# A nanobody interface on the ribosomal silencing factor RsfS

## The covered surface

The surface covered by the nanobody was a mixed one: nonpolar and aromatic side chains from strands and helices, interspersed with acidic and basic residues, with a few loops at its margins. It belonged to the ribosomal silencing factor RsfS from an unclassified member of the Actinomycetota, and the sequence used may be one domain of that protein. RsfS proteins bind the large ribosomal subunit and hinder its joining with the small one. Everything said here about structure or binding came from computation, and nothing was measured.

Target sequence, RsfS: MPDPSASEHLARDIVALAAGKKAEGIVVLSMDEAVSYTDFFVVVSGANPRQTRSIADEIQRRLRPRHRPARVEGEREGEWILIDYVDVVVHIFTTAARDFYRLETLWGDVPRVDVSAGA

Starting nanobody sequence: QVQLVESGGGLVQAGGSLRLSCAASRRTYLIIDMAWFRQAPGKEREFVAKISIGDGTTTYGDSVKGRFTISRDNAEYLVYLQMDSLKPEDTAVYYCAAERLQPGSPGQPTKIYWGQGTQVTVSS

Predicted structure:
Amino acid sequence: MPDPSASEHLARDIVALAAGKKAEGIVVLSMDEAVSYTDFFVVVSGANPRQTRSIADEIQRRLRPRHRPARVEGEREGEWILIDYVDVVVHIFTTAARDFYRLETLWGDVPRVDVSAGA
Amino acid sequence: QVQLVESGGGLVQAGGSLRLSCAASRRTYLIIDMAWFRQAPGKEREFVAKISIGDGTTTYGDSVKGRFTISRDNAEYLVYLQMDSLKPEDTAVYYCAAERLQPGSPGQPTKIYWGQGTQVTVSS
Repeated sequence: MPDPSASEHLARDIVALAAGKKAEGIVVLSMDEAVSYTDFFVVVSGANPRQTRSIADEIQRRLRPRHRPARVEGEREGEWILIDYVDVVVHIFTTAARDFYRLETLWGDVPRVDVSAGA
Repeated sequence: QVQLVESGGGLVQAGGSLRLSCAASRRTYLIIDMAWFRQAPGKEREFVAKISIGDGTTTYGDSVKGRFTISRDNAEYLVYLQMDSLKPEDTAVYYCAAERLQPGSPGQPTKIYWGQGTQVTVSS
């Protein structure tokens, strides 16, 4: 098995933090061939804006010693929170917002990273 | 913020061709469409062409169908407008536009960003 990149390690760390806050529908999309600005999207769901903000806060709190986001969008409303860690972009949706936006379909058939094996 | 930079405008004789380019700023994401509009003196801004980023679907204004082609370059937010068989009526300032999704609000799901425009002049 090839060694994962630093960005893949970061994506997996984020998955673990989101799962610890009971995020659902966790997928990791390999974006390096689809876009030029990041290597991975991490996409997760929470039940409501309170939970999405809790997930976002935990990720940021736990990563802060080594990673600061380049930007964060949508945190006040909590329906769709975007955290840009440069090599990884995190998308935290309420279930309803995720169904409405269908973000993961915008780039077609990008590969998914299997994160179930590391759980 | 999305910043859009157009280039490629200029003076051309009727029947000639020009290619306009529009580049979105670095680390621009969540753009769903990019488009060209134009505005001639004394007229309203007119839709020219649009390309959907997700599936590449293109749409054209009736006055340019068959003569203009919108396209994009790879995964970058670079969009081109190839303008063939130009007519004096095509003289206008051409504006690039991008429609971007806005995280956090399904009630205001998108915002449109505009470039500063590039002049195209078609002489008879």

Residues are numbered sequentially along each chain as shown. On the target, the strands supplied Arg71, Glu73, Glu79, Trp80, Leu82, Asp84 and Val89, and the helices supplied Ala97, Phe100, Tyr101, Leu103 and Leu106. In the starting design, CDR1 lay mainly over the strands, while CDR3 touched both the strands and the helical residues Phe100 and Tyr101.

## CDR1 over the strands

The first mutant carried one mutation in CDR1, Leu30 to Phe. The change was predicted to hurt binding, and the starting design remained the current lead. Leu30 had rested against Trp80 and Leu82 of the target. Phe30 kept both neighbors and added His91, Leu103 and Trp107, so the contacts do not explain the loss. The larger aromatic ring may have carried a cost that a list of contacts does not show.

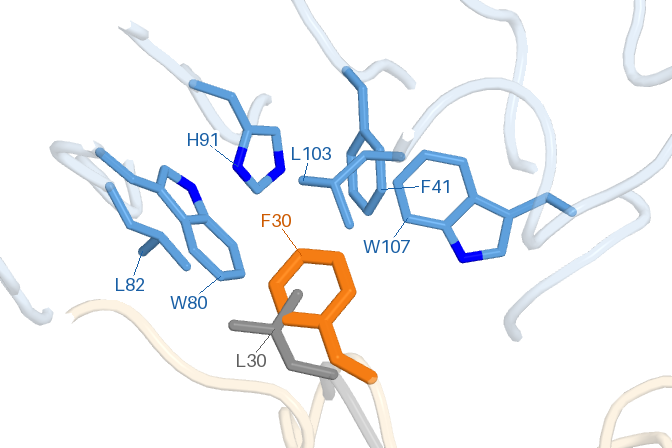
Close-up of Leu30 to Phe, with the old side chain in gray, the new one in orange, and target residues Phe41, Trp80, Leu82, His91, Leu103 and Trp107 in blue. Throughout, dashed lines are the polar contacts of just the one model drawn; a bond that most other predictions lack is treated as absent in the text.

The next mutant paired Ile32 to Met in CDR1 with Pro103 to Lys in CDR3. With both applied, binding was presumably reduced, and by a large margin, so neither was kept. Ile32 had only grazed Leu106 of the target, whereas Pro103 had nestled against Glu73, Trp80 and Leu82. The model could not place either new side chain with confidence. A charged lysine probably suited Trp80 and Leu82 less well than nonpolar proline, but the pair was not separated.

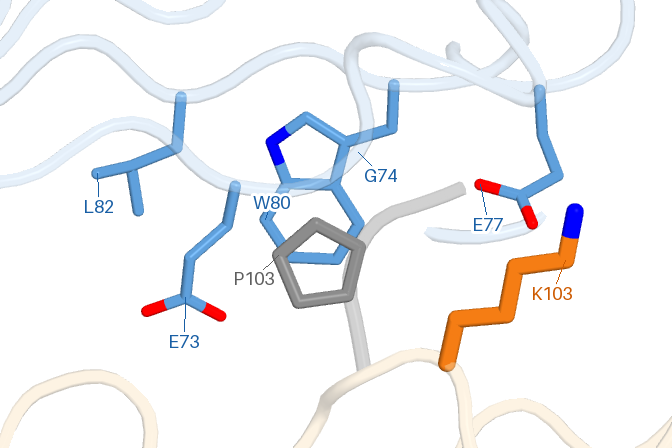
Close-up of Pro103 to Lys, laid onto the earlier design's pose, with target residues Glu73, Gly74, Glu77, Trp80 and Leu82.

## The CDR3 loop

Two CDR3 mutations came together in the following mutant, Leu101 to Ala and Pro103 to Gly. In the computed model they rendered the binder far less sticky toward the target, and the current lead stood. Leu101 had sat against Trp80 and Tyr101 of the target, and Pro103 against Glu73, Trp80 and Leu82. Neither replacement was placed reliably. Both mutations removed nonpolar bulk, which probably weakened the cover over Trp80, though the share of each is unknown.

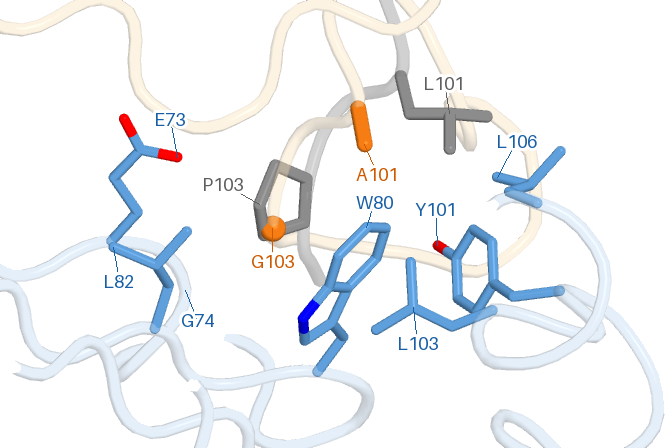
Close-up of Leu101 to Ala and Pro103 to Gly, with target residues Glu73, Gly74, Trp80, Leu82, Tyr101, Leu103 and Leu106.

A single CDR3 mutation followed, Ser105 to Tyr. A binder edited this way was expected to bind the target about as strongly as before, and the mutation was not carried forward. The backbone of Ser105 had formed a hydrogen bond to the target's Tyr101. That bond was absent in the mutant, where the new tyrosine only brushed Tyr101. The added bulk apparently found little to rest on.

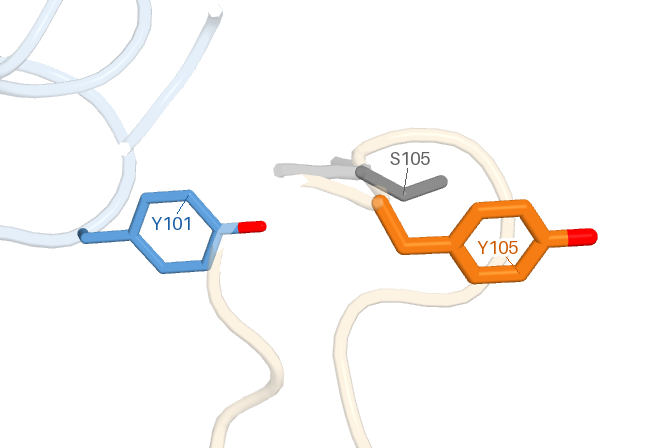
Close-up of Ser105 to Tyr, with target residue Tyr101.

Next came Arg100 to Asn, also in CDR3. This change was predicted to hurt binding, so Arg100 was retained. The arginine had formed a salt bridge with the target's Glu73, despite lying near the like-charged Arg71. Asn100 had no dependable position in the model. Asparagine is neutral and cannot form that salt bridge, which probably mattered more than relief from the repulsion by Arg71.

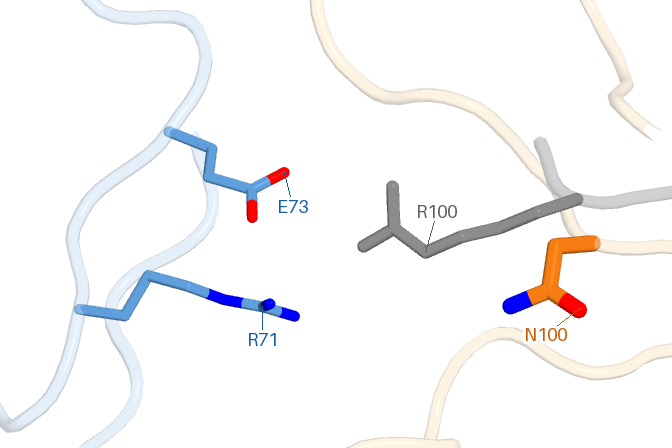
Close-up of Arg100 to Asn, with target residues Arg71 and Glu73.

The neighboring CDR3 residue was altered in the next mutant, Gln102 to Glu. With this mutation applied, binding was presumably maintained, and the current lead was left unchanged. The backbone hydrogen bond from Gln102 to the target's Tyr101 disappeared, and Glu102 lay close to the like-charged Glu73. Meanwhile, the binder's Ile32 settled against Leu106 of the target. That gain may have offset the losses.

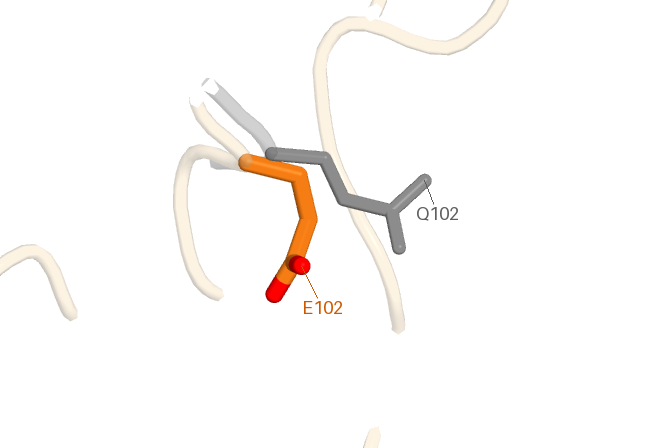
Close-up of Gln102 to Glu, with no target residue close enough to be drawn.

Another mutant changed Pro103 alone, to Asn. In the model, this rendered the binder less sticky toward the target, and the mutation was dropped. The proline's contacts with Glu73, Trp80 and Leu82 of the target gave way to an asparagine of uncertain placement. Here the effect belonged to position 103 by itself. Polar asparagine was probably a poorer partner for Trp80 and Leu82 than nonpolar proline.

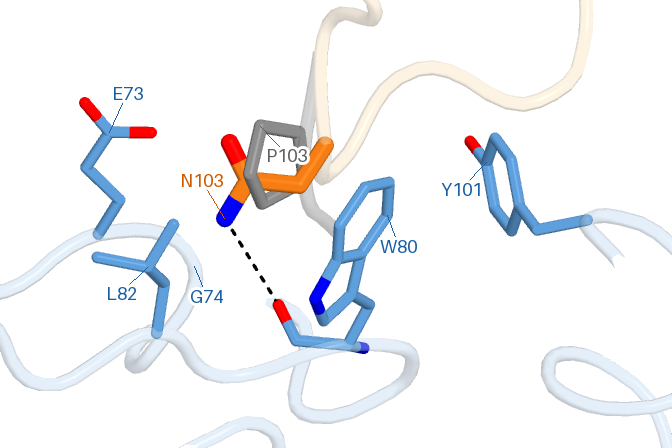
Close-up of Pro103 to Asn, with target residues Glu73, Gly74, Trp80, Leu82 and Tyr101.

## CDR1 beside Tyr37 and Arg71

The next mutation lay in CDR1, Tyr29 to Met. A binder edited this way was expected to bind the target much more strongly, and this mutant became the current lead. Tyr29 had touched Tyr37, Arg71, Leu82 and Asp84 of the target, with hydrogen bonds to Arg71 and Asp84. Met29 gave up those bonds, kept Tyr37 and Leu82, and gained Val89. Its nonpolar side chain probably suited Leu82 and Val89 better than the polar hydroxyl of tyrosine did, even though the binder's Arg27 now lay near the like-charged Arg71.

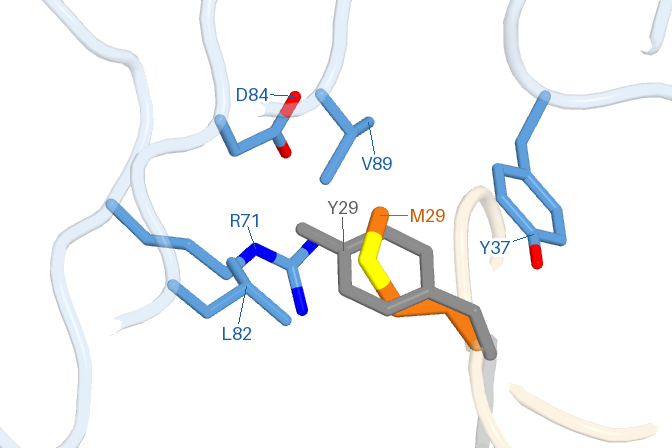
Close-up of Tyr29 to Met, with target residues Tyr37, Arg71, Leu82, Asp84 and Val89.

Built on that lead, a double mutant combined Thr28 to Met in CDR1 with Pro109 to Leu in CDR3. The pair was predicted to hurt binding and was not kept. Thr28 had merely skimmed the target's Tyr37, and Met28 held no lasting contact. Leu109 stayed against Tyr101, as Pro109 had. The larger shift was at the binder's Arg27, which lost its salt bridge with Asp84, its contact with Val86 and its hydrogen bond to the backbone of Tyr37, while Arg26 gained a bond to that same backbone. The lost salt bridge probably contributed, but neither mutation can be blamed alone.

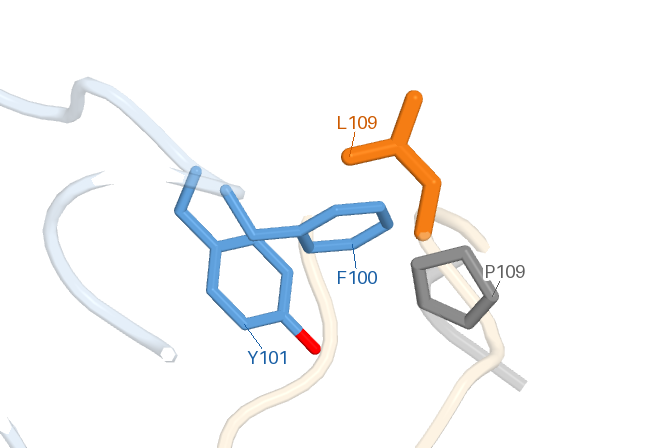
Close-up of Pro109 to Leu, with target residues Phe100 and Tyr101.

A second double mutant joined Thr28 to Tyr in CDR1 with Ser105 to Met in CDR3. With both applied, binding was presumably reduced, and the current lead stood. Tyr28 made only glancing contact with Tyr37 and Arg71 of the target, and Met105 touched Tyr101 as lightly as Ser105 had. The binder's Met29 also came to rest against Asp84. These small changes do not account for the result.

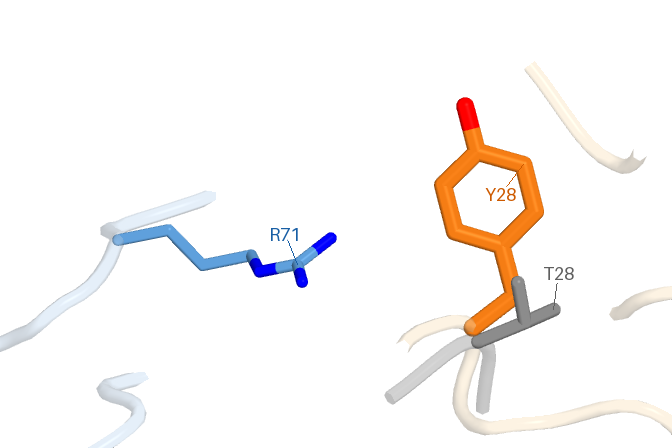
Close-up of Thr28 to Tyr, with target residue Arg71.

Arg27 itself was then changed to Asn. In the model, this rendered the binder less sticky toward the target, so the arginine stayed. Arg27 had formed a salt bridge with the target's Asp84 and hydrogen bonds to the backbones of Tyr37 and Val86, and its own backbone had bonded to Arg71. Asn27 was left with contact and a hydrogen bond to Arg71 only. Losing the positive charge, and with it the salt bridge, probably cost more than removing the repulsion from Arg71 returned.

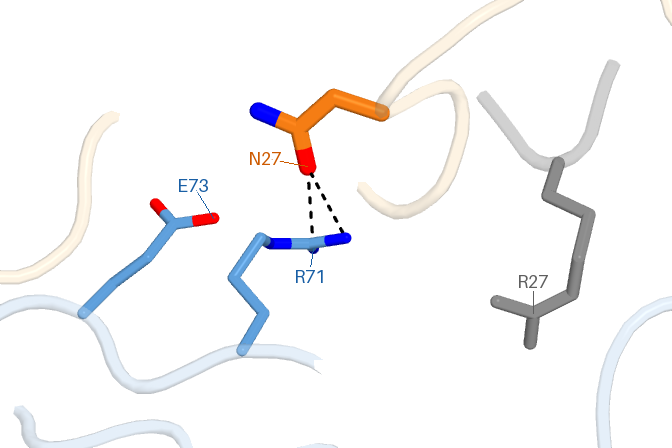
Close-up of Arg27 to Asn, with the old binder laid onto the new pose and target residues Arg71 and Glu73.

## CDR2 at the helical edge

In CDR2, the next mutant carried Gly54 to Tyr. A binder edited this way was expected to bind the target more strongly, and the mutant became the current lead. Gly54, with no side chain, had barely reached Leu106 of the target. Tyr54 lay firmly against Leu106 and Trp107. The gain probably came from the size of the new side chain, which covered target surface that glycine had left open.

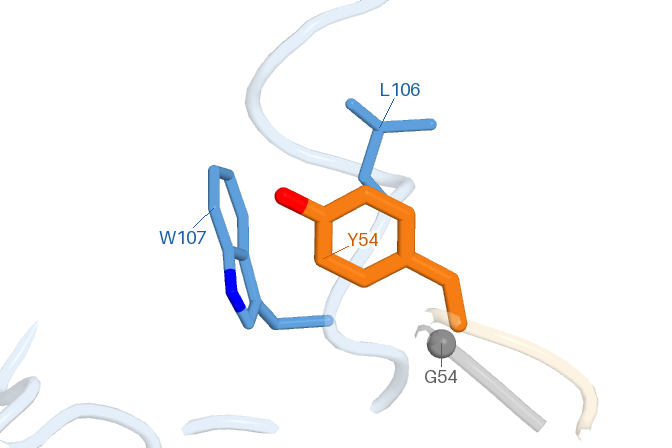
Close-up of Gly54 to Tyr, with target residues Leu106 and Trp107.

## CDR3 near Glu79 and the helix

Ser105 to Tyr was now tested on the updated lead. The change was predicted to hurt binding, where in the earlier background it had been neutral, and it was set aside. Ser105 had made slight contact with Glu77 and Tyr101 of the target. Tyr105 leaned on Glu77, and its backbone formed a hydrogen bond to Tyr101. The contacts increased, so they do not explain the loss.

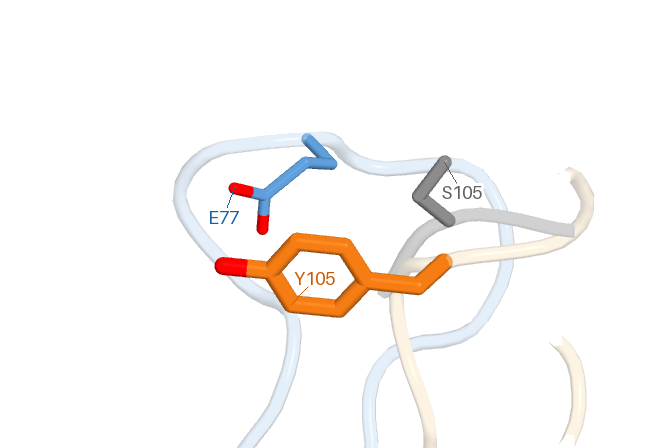
Close-up of Ser105 to Tyr, with target residue Glu77.

Pro109 to Leu was next made on its own. With it applied, binding was presumably reduced, and Pro109 was kept. Both side chains rested against Phe100 and Tyr101 of the target, which is unsurprising, since both are nonpolar. The one recorded loss was next door in the loop, where the binder's Pro106 no longer touched Glu79. That may have contributed, but the evidence is thin.

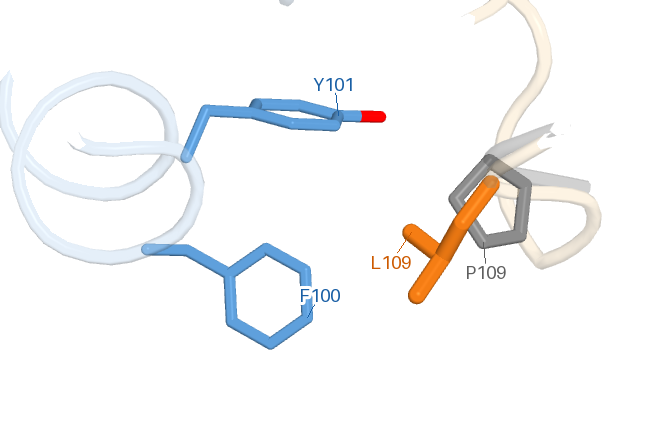
Close-up of Pro109 to Leu, with target residues Phe100 and Tyr101.

Two adjacent CDR3 mutations were then combined, Pro106 to Ile and Gly107 to Ser. In the model, they rendered the binder stickier toward the target, and the double mutant became the current lead. Pro106 had touched Glu79, Phe100 and Tyr101 of the target. Ile106 kept the two aromatic residues, added Ala97 and formed a backbone hydrogen bond to Glu79, to which the binder's Ser105 also bonded. Position 107 had no stable target contact before or after. The larger nonpolar isoleucine probably helped, though the two mutations were not tested apart.

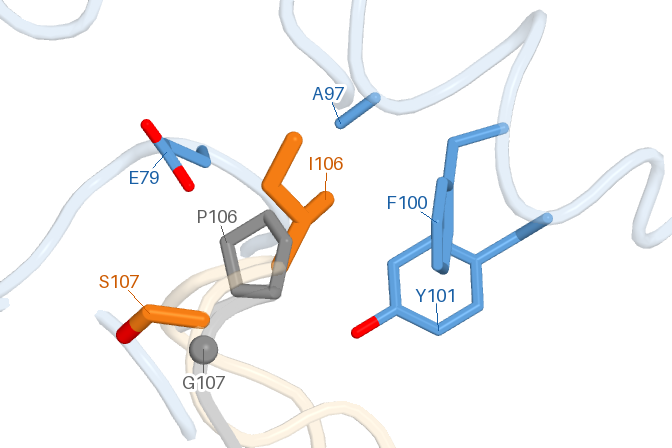
Close-up of Pro106 to Ile and Gly107 to Ser, with target residues Glu79, Ala97, Phe100 and Tyr101.

The new isoleucine was itself replaced in the following mutant, Ile106 to Lys. A binder edited this way was expected to bind the target less strongly, and Ile106 remained. Lys106 still met Phe100 and Tyr101 of the target but lost Ala97 and the backbone bond to Glu79. The binder's Ser105 also exchanged its bond to Glu79 for a backbone bond to Tyr101. A charged side chain was probably less at home beside Ala97 and Phe100.

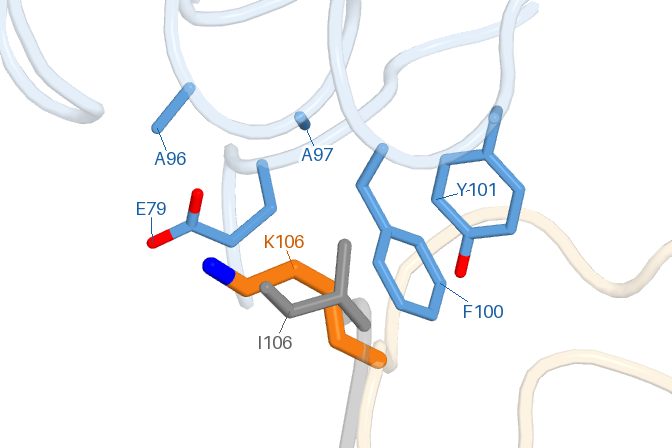
Close-up of Ile106 to Lys, with target residues Glu79, Ala96, Ala97, Phe100 and Tyr101.

## CDR2 position 54

The CDR2 tyrosine was exchanged in the next mutant, Tyr54 to Lys. The change was predicted to be neutral for binding, and Tyr54 was retained. Lys54 touched Thr105 and Leu106 of the target only lightly, where Tyr54 had rested on Leu106 and Trp107. A backbone hydrogen bond from the binder's Ala75 to Ser36 was also lost. These losses leave the unchanged prediction unexplained.

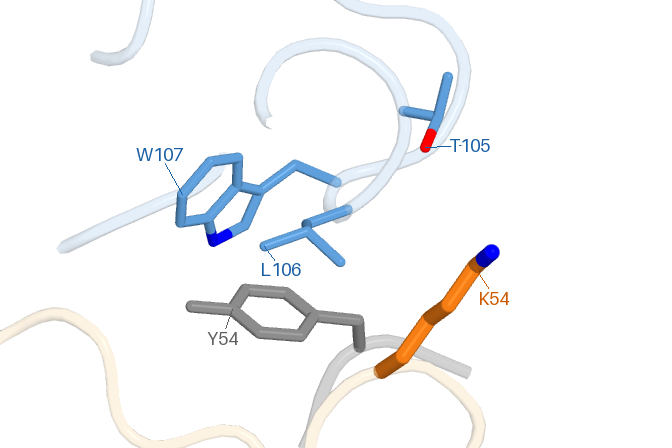
Close-up of Tyr54 to Lys, with target residues Thr105, Leu106 and Trp107.

## The CDR3 segment over Trp80

A further double mutant combined Pro103 to Gln with Gly104 to Lys. With both applied, binding was presumably much reduced, and neither was carried forward. Gln103 formed a hydrogen bond to the target's Glu73 and stayed on Trp80, but lost Leu82. Gly104 had exchanged backbone hydrogen bonds with Glu79 and Trp80, and Lys104 merely grazed Glu77. The binder's Ser105 lost its contacts with Glu77 and Glu79 as well. The missing backbone bonds probably mattered, but the two mutations cannot be separated.

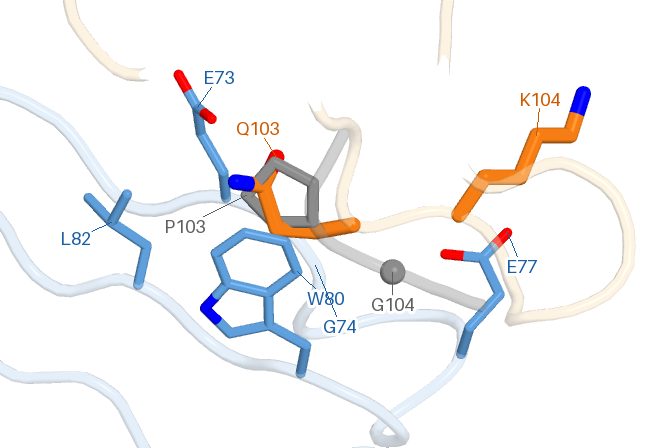
Close-up of Pro103 to Gln and Gly104 to Lys, with target residues Glu73, Gly74, Glu77, Trp80 and Leu82.

## The best design

The best design was the lead carrying Tyr29 to Met, Gly54 to Tyr, Pro106 to Ile and Gly107 to Ser. It was predicted to bind far better than the starting nanobody, through an interface modelled with confidence.

Best nanobody sequence: QVQLVESGGGLVQAGGSLRLSCAASRRTMLIIDMAWFRQAPGKEREFVAKISIYDGTTTYGDSVKGRFTISRDNAEYLVYLQMDSLKPEDTAVYYCAAERLQPGSISQPTKIYWGQGTQVTVSS

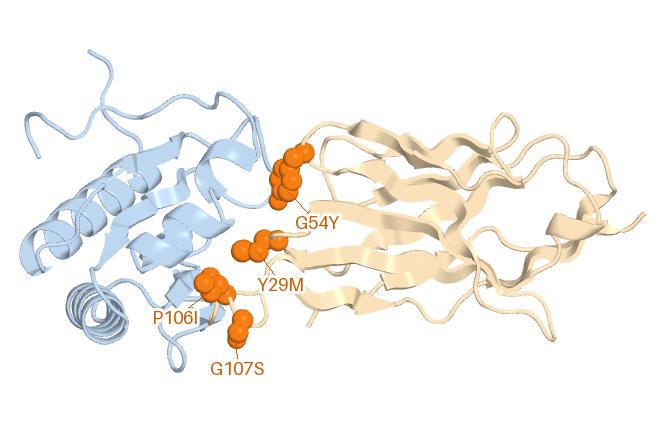
The whole complex, with the target in pale blue, the binder in pale orange, and the side chains that differ from the start as orange spheres.

## What this surface favors in a binder

The predictions favored nonpolar side chains over the target's Trp80 and Leu82. Proline at binder position 103 was the clearest case: Lys, Gly, Asn and Gln all fared worse there, although only Asn was tested alone. Leu101 probably belongs to the same patch, but it was changed only together with Pro103. At position 30, Leu was favored over the larger Phe. At position 29, Met was strongly favored over Tyr, beside Leu82 and Val89.

Positive charge was favored at two binder positions, Arg27 facing Asp84 and Arg100 facing Glu73. Asn was predicted to be worse at each, even though Arg71 of the target lies close to both.

Toward the helix, position 106 favored nonpolar Ile over charged Lys. Its advantage over Pro is less certain, because Ser107 arrived with it. Pro109 was favored over Leu, for reasons the contacts leave unclear. Position 54 favored a large side chain over Gly, and since Lys was predicted to match Tyr, an aromatic ring does not appear essential.

The predictions advise against polar or charged replacements at position 103, loss of either arginine, and charge at position 106. They also give no support for enlarging Ser105, since Tyr was neutral in one background and worse in another. Gly104 is best left alone with its backbone bonds, though that advice rests on a double mutant. Gln102 tolerated Glu without gain. Position 28 was altered only in pairs that fared worse, so its own preference remains open.